The target was a UPF0033 domain-containing protein from Bacillales, or possibly one domain of it: MTARIEPDHTYDAGPTGCGELIMNLFLTMKKMRNEQVIKVISYDPGAREDIPAWCRLQNHLLLKREDEGKVSQYYIQKKMSHR

The starting binder was an antibody Fv: VH: QVQLVQSGAEVKKPGASVKVSCKASGYTFTTYGINWMRQAPGQGLEWMGWIFTRSGFAKYADKFQGRVTFTLDTSISTAYMELSRLRSDDTAVYYCARIRREQYGFAYWGQGTLVTVSS VL: DVVMTQSPLSLPVTLGQPASISCRSSQSLEDFFVNINLHWYLQKPGQSPQLLIYKASNRASGVPDRFSGSGSGTDFTLKISRVEAEDVGVYYCMQKDELSVTFGQGTKLEIK

Co-folded model of the target and the binder:
């Protein structure tokens, strides 16, 4: 049984494709403190590939993904940029 | 140019159903969801919910849960709103609308469809 | 649910004079990220609503600069610096998140 993760913030993307979701997520996460966790809710099947890839590109930690039907949820921890 | 074109006015009896169409053009239909609003005569605007056009996932406002259904025909870039068990207080102009970008308001609206419910 | 309350509900204005419309919400419309989920629409007679102001203070494309929005928290204002005949209609404030959308009751602007 996976430990419950309590996010600091929640972003529900609503009826928006993952291209717009990623842009908004980027802007949102710039305002977060390092180590804070955001829960992202997506209704786009493409998010299953795009969000993990974006986390790797940004060097953020994807803690967990949960799927229920057409809805997917992602718990992402902000990490400090490498130098 | 983004356009949303709705089906024509309807007159219905109480207890019937109505299905309003919203045909989109000027953008990739599956990129943005379609929101539905209504406006009773002389009254303000009321949100009914949205459907995400890529997945078909629909979110309904609590007031309409169980009576409204949103559907799609992506082959003709069209969204539908069906309201069942009509009452006289469902008489309204029904609108479809789309956001410009996330966190923006509804920038694109259909022309509206008058639905009249009378005995 | 968030309740949106507009005042005044009827606004007769002399042509060329300023106008001001208030919108109050039952809950703060600022999210943690300082985004303000408050928008303004004009519905001209016989037309669909048109977006005027998004995120409290940003003019939508094609909206004249005589329209401005301000406010934060629960208290918001739409101002028209000089009312023109084409400004006649009903003004709505709206809050929007992905779970719910709520409109104010509307403010009918008329030239007196």
């Amino acid at each position: 049984m996976t430990a419950r993760i309590e996010p600091d913030h929640t972003y529900d993307a609503g009826p928006t494709g993952c291209g717009e979701l990623i842009m908004n997520l980027f802007l949102t996460m710039k305002k977060m403190r390092n180590e804070q966790v955001i829960k992202v809710i997506s209704y786009d099947p493409g998010a299953r590939e795009d969000i993990p890839a974006w986390c790797r590109l940004q060097n953020h930690l994807l803690l967990k993904r949960e799927d229920e039907g057409k809805v997917s949820q992602y718990y992402i921890q902000k990490k400090m940029s490498h130098r | 140019q983004v356009q949303l074109v709705q089906s024509g006015a309807e007159v219905k009896k109480p207890g019937a159903s109505v299905k309003v169409s919203c045909k989109a053009s000027g953008y990739t239909f599956t990129t943005y969801g379609i929101n539905w609003m209504r406006q009773a005569p002389g009254q303000g605007l009321e949100w009914m919910g949205w459907i995400f056009t890529r997945s078909g996932f629909a979110k309904y406002a609590d007031k309409f849960q169980g009576r409204v259904t949103f559907t799609l025909d992506t082959s003709i870039s069209t969204a539908y709103m069906e309201l069942s068990r009509l009452r006289s207080d469902d008489t309204a102009v029904y609108y479809c609308a789309r956001i410009r970008r996330e966190q923006y308001g509804f920038a694109y609206w259909g022309q509206g469809t008058l639905v009249t419910v009378s005995s | 649910d968030v309740v949106m309350t507009q005042s005044p509900l009827s606004l007769p204005v002399t042509l060329g004079q300023p106008a001001s419309i208030s919108c109050r919400s039952s809950q703060s419309l600022e999210d943690f990220f300082v985004n303000i989920n408050l928008h303004w629409y004009l519905q001209k007679p016989g037309q669909s609503p048109q977006l005027l102001i998004y995120k409290a203070s940003n003019r939508a494309s094609g909206v004249p600069d005589r329209f401005s929005g301000s406010g934060s928290g629960t208290d918001f204002t739409l101002k028209i610096s000089r009312v023109e005949a084409e400004d006649v209609g009903v003004y709505y404030c709206m809050q929007k998140d992905e779970l719910s959308v709520t409109f104010g009751q509307g403010t009918k602007l008329e030239i007196k």

The site spanned several target loops, flanked by strands and a helix bearing Glu20, Met23, Asn24, Thr28 and Lys31. The binder's CDR-H2 covered the target loops around Pro15, Tyr43 and Lys70, while CDR-H3 met target Glu20. The light chain lay against target His9, Asp12, Gly14 and the far end of the helix.

All structures and binding effects described here were computed, and would need to be confirmed by experiment. Each step altered the template, meaning the best design so far. Numbering is sequential along each chain; binder residues are marked heavy or light, and unmarked residues belong to the target.

## Step 1: heavy 102

With heavy p.Glu102Tyr, predicted association with the target was favored over that of the starting design. The glutamate in CDR-H3 had only grazed target Glu20. Tyrosine packed against Glu20 and Met23, and its backbone hydrogen-bonded to Glu20, although light Phe33 lost contact with His9. Exchanging a like charge for a ring that could cover the helix probably helped. This variant became the template.

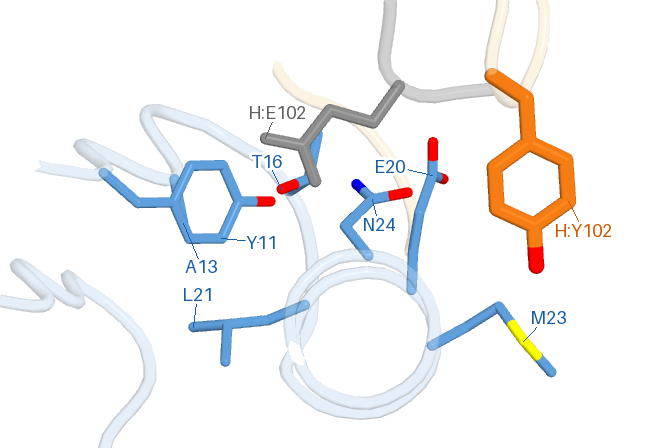
Heavy p.Glu102Tyr, with the old side chain in gray, the new in orange, and target residues including Glu20, Met23 and Asn24 in blue. The close-ups each come from a single predicted structure, whose polar contacts are dashed; the text goes by what most predictions agree on, which may be fewer bonds.

## Step 2: light 32

Light p.Phe32Thr was predicted to make little difference to binding. The CDR-L1 phenylalanine had rested against target His9, Thr28, Lys31 and Met32. Threonine instead hydrogen-bonded to His9, and light Phe33 lost its backbone hydrogen bond to Lys31. The new polar contact may have offset these losses. The template was unchanged.

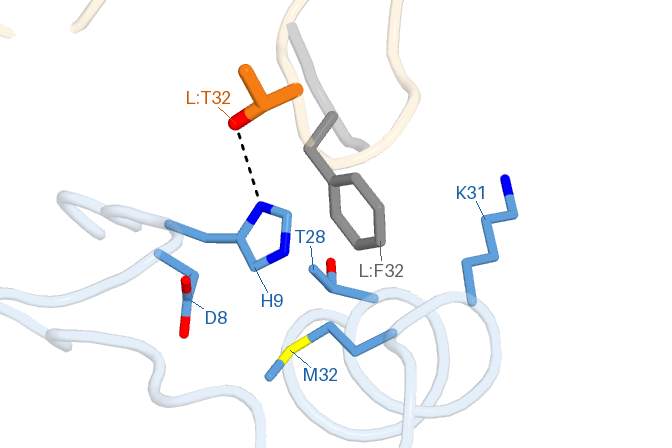
Light p.Phe32Thr beside target His9, Thr28, Lys31 and Met32.

## Step 3: heavy 52 and light 99

No appreciable effect on affinity was expected from heavy p.Phe52Met with light p.Leu99Lys. In CDR-H2, methionine preserved the phenylalanine's packing against target Pro15, Thr16, Tyr43 and Asp44, missing only Gly17, so a flexible nonpolar chain apparently could stand in for the ring. In CDR-L3, leucine had scarcely reached Asp12, and lysine found no lasting partner. Neither substitution was kept.

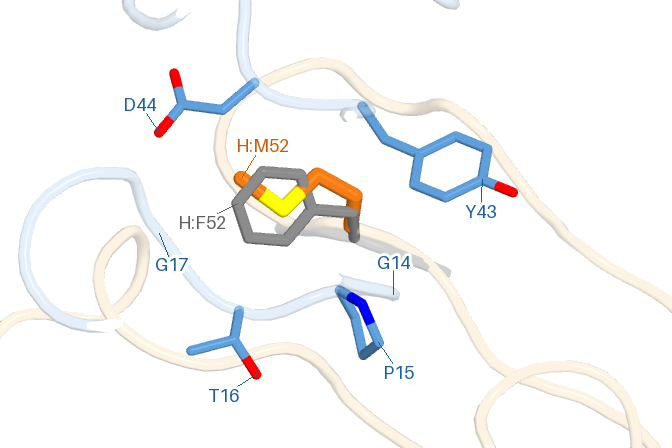
Heavy p.Phe52Met among target Pro15, Thr16, Gly17, Tyr43 and Asp44.

## Step 4: heavy 33

For the binder carrying heavy p.Gly33Ile, computed association was strongly disfavored relative to the template. The CDR-H1 glycine had formed a backbone-to-backbone hydrogen bond with target Pro15. The variant could not be placed reliably, but so close an approach probably left no room for a branched side chain. Glycine was retained.

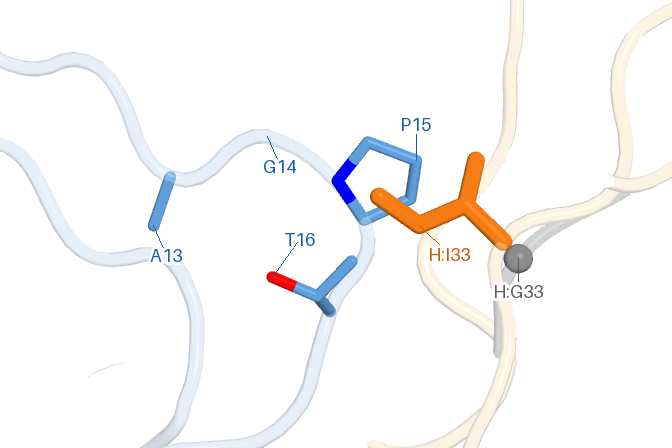
Heavy p.Gly33Ile laid onto the template's pose, near target Ala13, Gly14, Pro15 and Thr16.

## Step 5: heavy 57

Heavy p.Phe57Arg made the antibody bind worse in the prediction. The CDR-H2 phenylalanine had lain against target Tyr43, Lys70 and Val71. In a shifted pose, arginine formed a salt bridge with Glu20 and a hydrogen bond with Asn24, while heavy Trp50 lost Gly14 and light Phe32 lost Thr28. The polar gains apparently did not repay the lost packing, and the template stood.

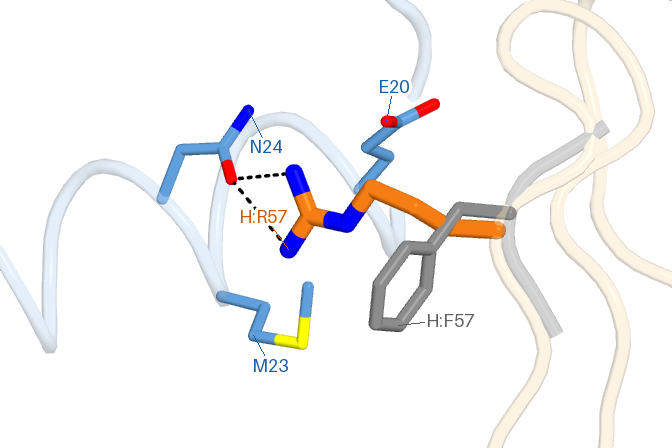
Heavy p.Phe57Arg near target Glu20, Met23 and Asn24, with the old binder laid onto the new pose.

## Step 6: heavy 32 and 50

The modelled effect on affinity of heavy p.Tyr32Leu with heavy p.Trp50Leu was severely detrimental. The CDR-H1 tyrosine had hydrogen-bonded to target Glu20, and the CDR-H2 tryptophan had covered Gly14, Pro15 and Tyr43. No trustworthy pose emerged. Leucine offers neither a hydroxyl nor a broad ring, so either substitution, or both, could have been responsible. Both were dropped.

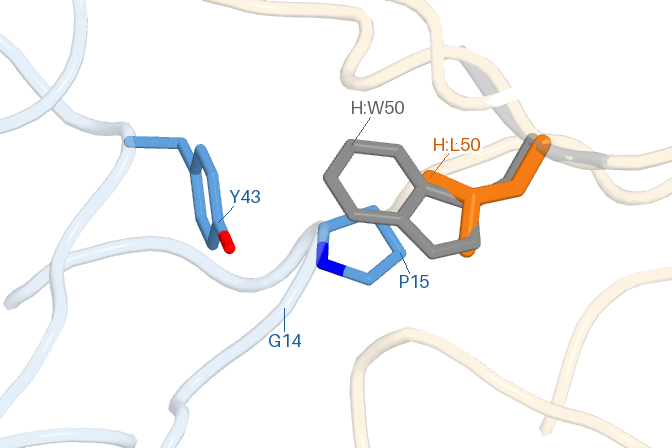
Heavy p.Trp50Leu laid onto the template's pose, beside target Gly14, Pro15 and Tyr43.

## Step 7: heavy 52

With heavy p.Phe52Tyr, predicted association was favored over that of the template. The ring still packed against target Pro15, Thr16, Tyr43 and Asp44, and the residue now hydrogen-bonded to Asp44 and the Gly17 backbone. The added hydroxyl probably satisfied polar groups at the rim of this pocket. Elsewhere, heavy Tyr104 gained a hydrogen bond to Glu20, and heavy Gly33 lost its bond to Pro15. The substitution was carried forward.

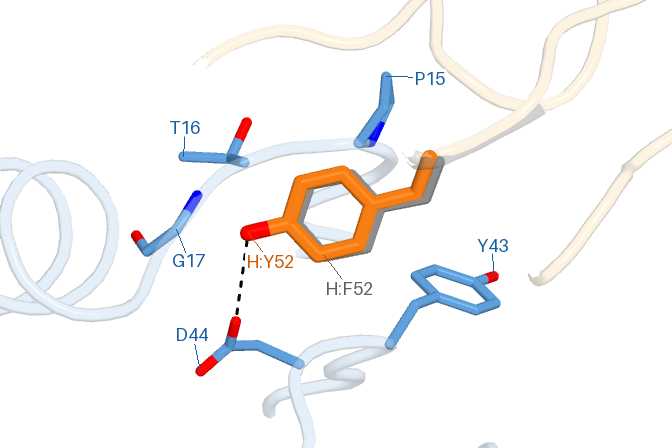
Heavy p.Phe52Tyr among target Pro15, Thr16, Gly17, Tyr43 and Asp44.

## Step 8: heavy 52

Heavy p.Tyr52Leu was predicted to make the antibody bind far worse. No dependable pose was obtained, but a leucine side chain could not reproduce the tyrosine's hydrogen bonds to target Gly17 and Asp44. Since phenylalanine and methionine had managed without those bonds, leucine's shorter, branched shape may also have fitted poorly. Tyrosine stayed.

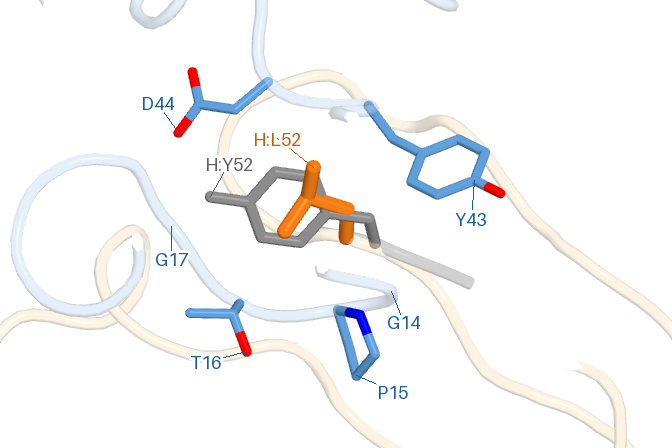
Heavy p.Tyr52Leu with target Pro15, Gly17, Tyr43 and Asp44.

## Step 9: heavy 51 and 104

Heavy p.Ile51Val with heavy p.Tyr104Gln had essentially no expected effect on affinity. Isoleucine and valine alike only brushed target Pro15. In CDR-H3, glutamine gave up the tyrosine's hydrogen bonds to Glu20 and Asn24, and light Phe32 lost its packing against Thr28, Lys31 and Met32. Gains elsewhere may have compensated: heavy Tyr32 hydrogen-bonded to Glu20, heavy Gly33 bonded to Pro15, and heavy Tyr102 packed against Tyr11. Neither substitution was adopted.

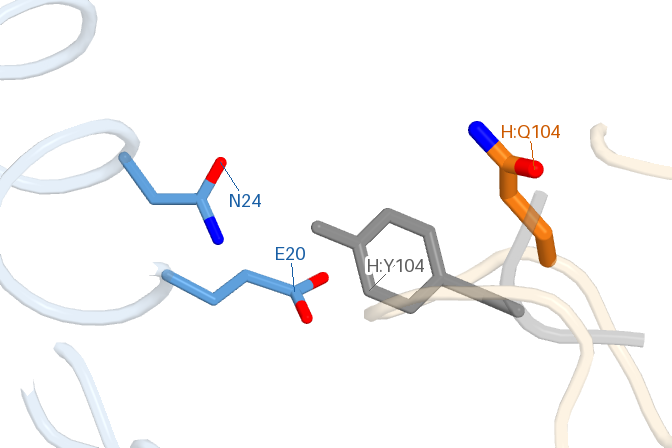
Heavy p.Tyr104Gln beside target Glu20 and Asn24.

## Step 10: heavy 50 and light 98

For the binder carrying heavy p.Trp50Arg and light p.Glu98Lys, modelled association was heavily disfavored. The tryptophan had packed against target Gly14, Pro15 and Tyr43, and the CDR-L3 glutamate against Asp12 and Gly14. The variant's placement was uncertain. Burying positive charge against this loop may have been costly, but the substitutions were not tested separately. The template was retained.

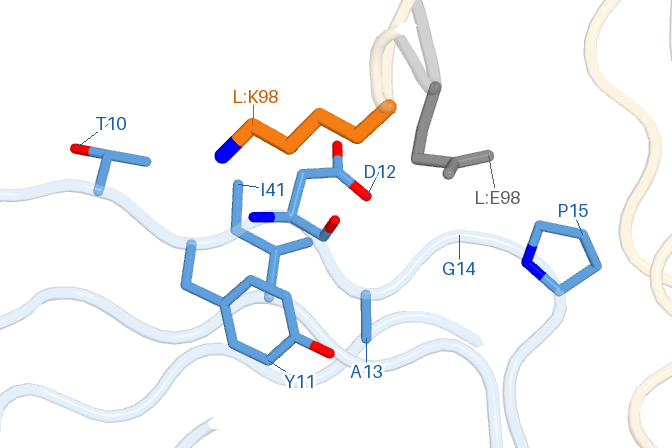
Light p.Glu98Lys laid onto the template's pose, near target Asp12, Ala13 and Gly14.

## Step 11: heavy 57

Heavy p.Phe57Thr weakened predicted binding. Threonine kept the phenylalanine's contact with target Tyr43 but not those with Lys70 and Val71, and heavy Tyr104 lost its hydrogen bond to Glu20. The small polar side chain probably covered too little of this patch, and it was not kept.

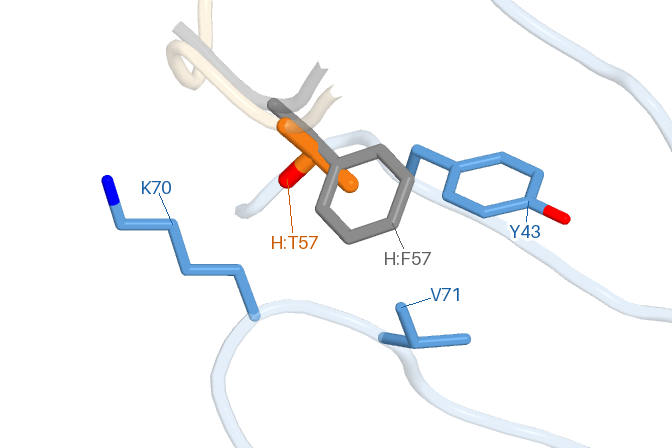
Heavy p.Phe57Thr beside target Tyr43, Lys70 and Val71.

## Step 12: heavy 52

The computed effect of heavy p.Tyr52Glu on affinity was highly detrimental. The variant had no reliable pose to inspect. Glutamate removed the ring that had lain against target Pro15 and Tyr43, and probably brought a repelling charge next to Asp44, the tyrosine's hydrogen-bond partner. The template stood.

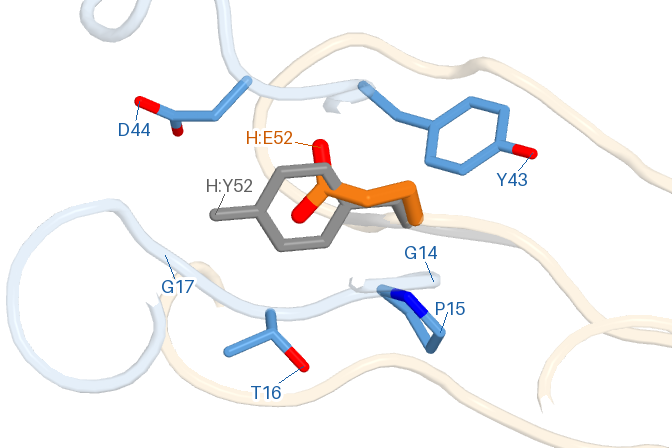
Heavy p.Tyr52Glu laid onto the template's pose, among target Pro15, Gly17, Tyr43 and Asp44.

## Step 13: heavy 52 and light 33

With heavy p.Tyr52Asn and light p.Phe33Thr, predicted association was strongly disfavored relative to the template. The tyrosine had bridged the target loops bearing Gly17 and Asp44, while the CDR-L1 phenylalanine had contacted Tyr11, Asn24 and Thr28. The complex could not be modelled with confidence. Smaller polar residues plausibly left both surfaces uncovered, though the share of each was unknown. Both were discarded.

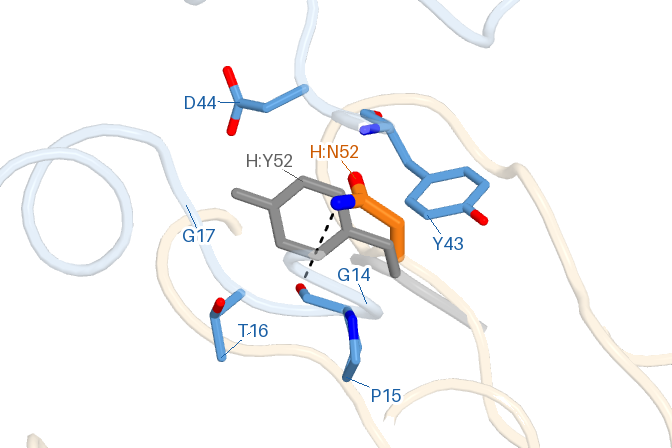
Heavy p.Tyr52Asn with target Pro15, Gly17, Tyr43 and Asp44.

## Step 14: heavy 57

Heavy p.Phe57Met was expected to make the antibody bind less well. Methionine touched target Tyr43, Lys70 and Val71 just as phenylalanine had, and heavy Lys59 gained packing against Tyr43. The contacts therefore did not explain the decline. The template was unchanged.

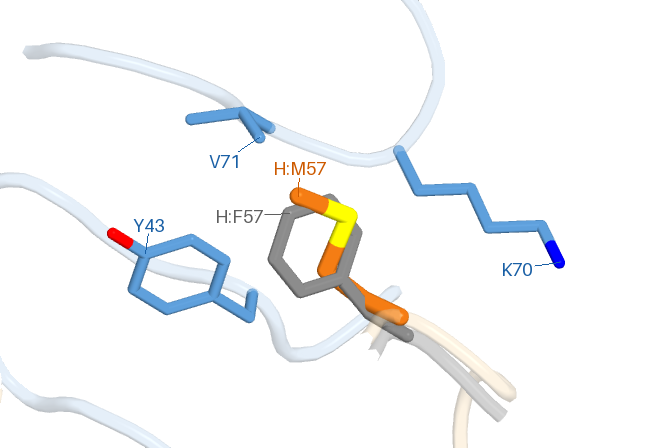
Heavy p.Phe57Met beside target Tyr43, Lys70 and Val71.

## Step 15: heavy 102

The predicted effect of heavy p.Tyr102Leu on affinity was detrimental. Leucine kept the tyrosine's packing against target Glu20 but missed Met23. Heavy Tyr104 lost its hydrogen bonds to Glu20 and Asn24, and light Phe33 left Tyr11, although heavy Gly33 and heavy Tyr52 gained bonds to the backbones of Pro15 and Thr16, respectively. This suggested that the ring itself had contributed in step 1, beyond removing a charge. Tyrosine was retained.

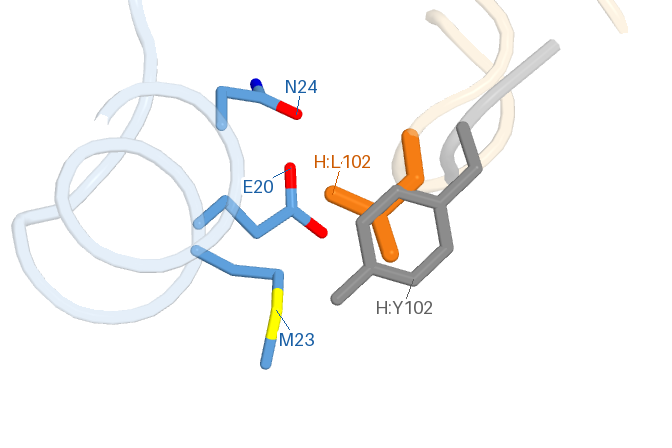
Heavy p.Tyr102Leu beside target Glu20, Met23 and Asn24.

## Step 16: heavy 59

For the binder carrying heavy p.Lys59Ser, computed association was disfavored relative to the template. The CDR-H2 lysine had made only glancing contact with target Tyr43, and serine made none that persisted. So small a difference did not readily account for the result. Lysine stayed.

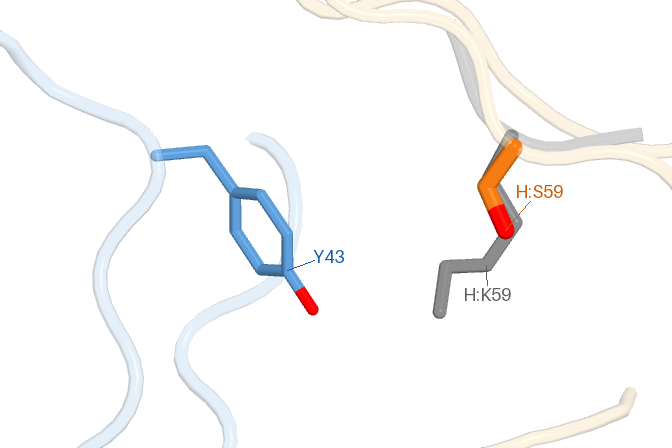
Heavy p.Lys59Ser near target Tyr43.

## Step 17: heavy 57 and light 33

Heavy p.Phe57Ile with light p.Phe33Leu was predicted to make the antibody bind far better. Isoleucine kept target Tyr43 and Lys70 but released Val71, while leucine kept Tyr11 and Thr28 but released Asn24. Their neighbors gained packing: heavy Lys59 against Tyr43, light Val34 against Asn24, and light Asn35 against Tyr11. Compact nonpolar side chains may have let the loops settle closer, though neither substitution could be credited alone. Both were carried forward.

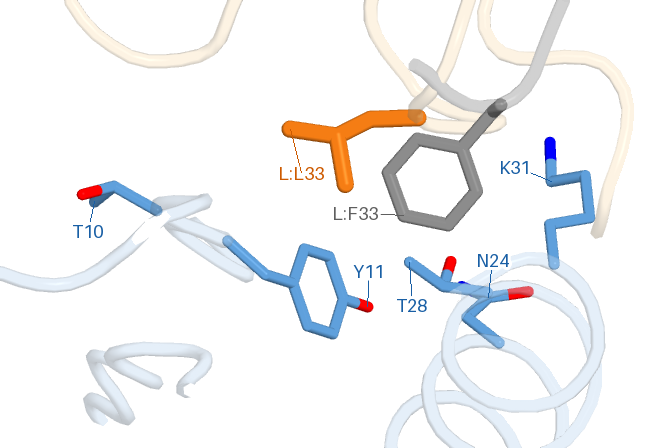
Light p.Phe33Leu among target Tyr11, Asn24, Thr28 and Lys31.

## The design and its interface

The best design combined heavy p.Phe52Tyr, p.Phe57Ile and p.Glu102Tyr with light p.Phe33Leu. Its interface was modelled with confidence, and its predicted binding was far better than that of the start.

Its sequence was: VH: QVQLVQSGAEVKKPGASVKVSCKASGYTFTTYGINWMRQAPGQGLEWMGWIYTRSGIAKYADKFQGRVTFTLDTSISTAYMELSRLRSDDTAVYYCARIRRYQYGFAYWGQGTLVTVSS VL: DVVMTQSPLSLPVTLGQPASISCRSSQSLEDFLVNINLHWYLQKPGQSPQLLIYKASNRASGVPDRFSGSGSGTDFTLKISRVEAEDVGVYYCMQKDELSVTFGQGTKLEIK

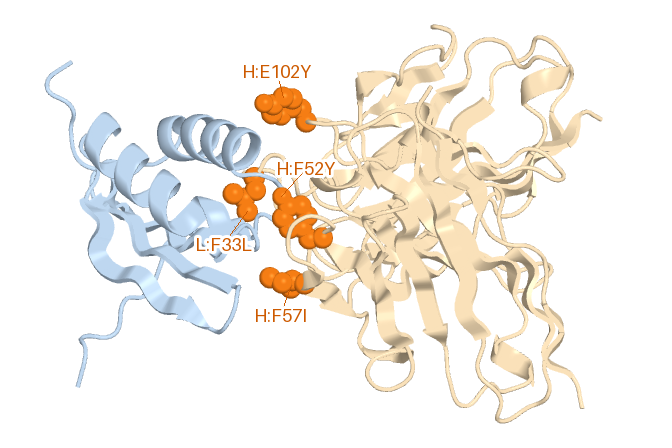
The whole final complex, with the target in pale blue, the binder in pale orange, and side chains that differ from the start as orange spheres.

The predictions favored a CDR-H2 core over target Pro15, Tyr43 and Asp44. Tyrosine served best at heavy 52, combining packing with hydrogen bonds to Gly17 and Asp44. Beside it, heavy Trp50 supplied a broad ring, heavy Arg54 a salt bridge to Asp44, and heavy Ser55 hydrogen bonds to Tyr43 and Lys70. Lysine was preferred to serine at heavy 59. On the helix, tyrosine at heavy 102 was favored over glutamate or leucine. Branched nonpolar residues were favored as a pair at heavy 57 and light 33, while light 32 and heavy 104 tolerated the polar replacements tried.

The predictions argued against bulk at heavy 33, leucine or glutamate at heavy 52, and arginine, threonine or methionine at heavy 57. They also strongly disfavored the paired changes that removed heavy Trp50 or placed small polar residues at heavy 52 and light 33. Overall, they favored closely fitted nonpolar packing, with hydrogen bonds added where that packing was preserved.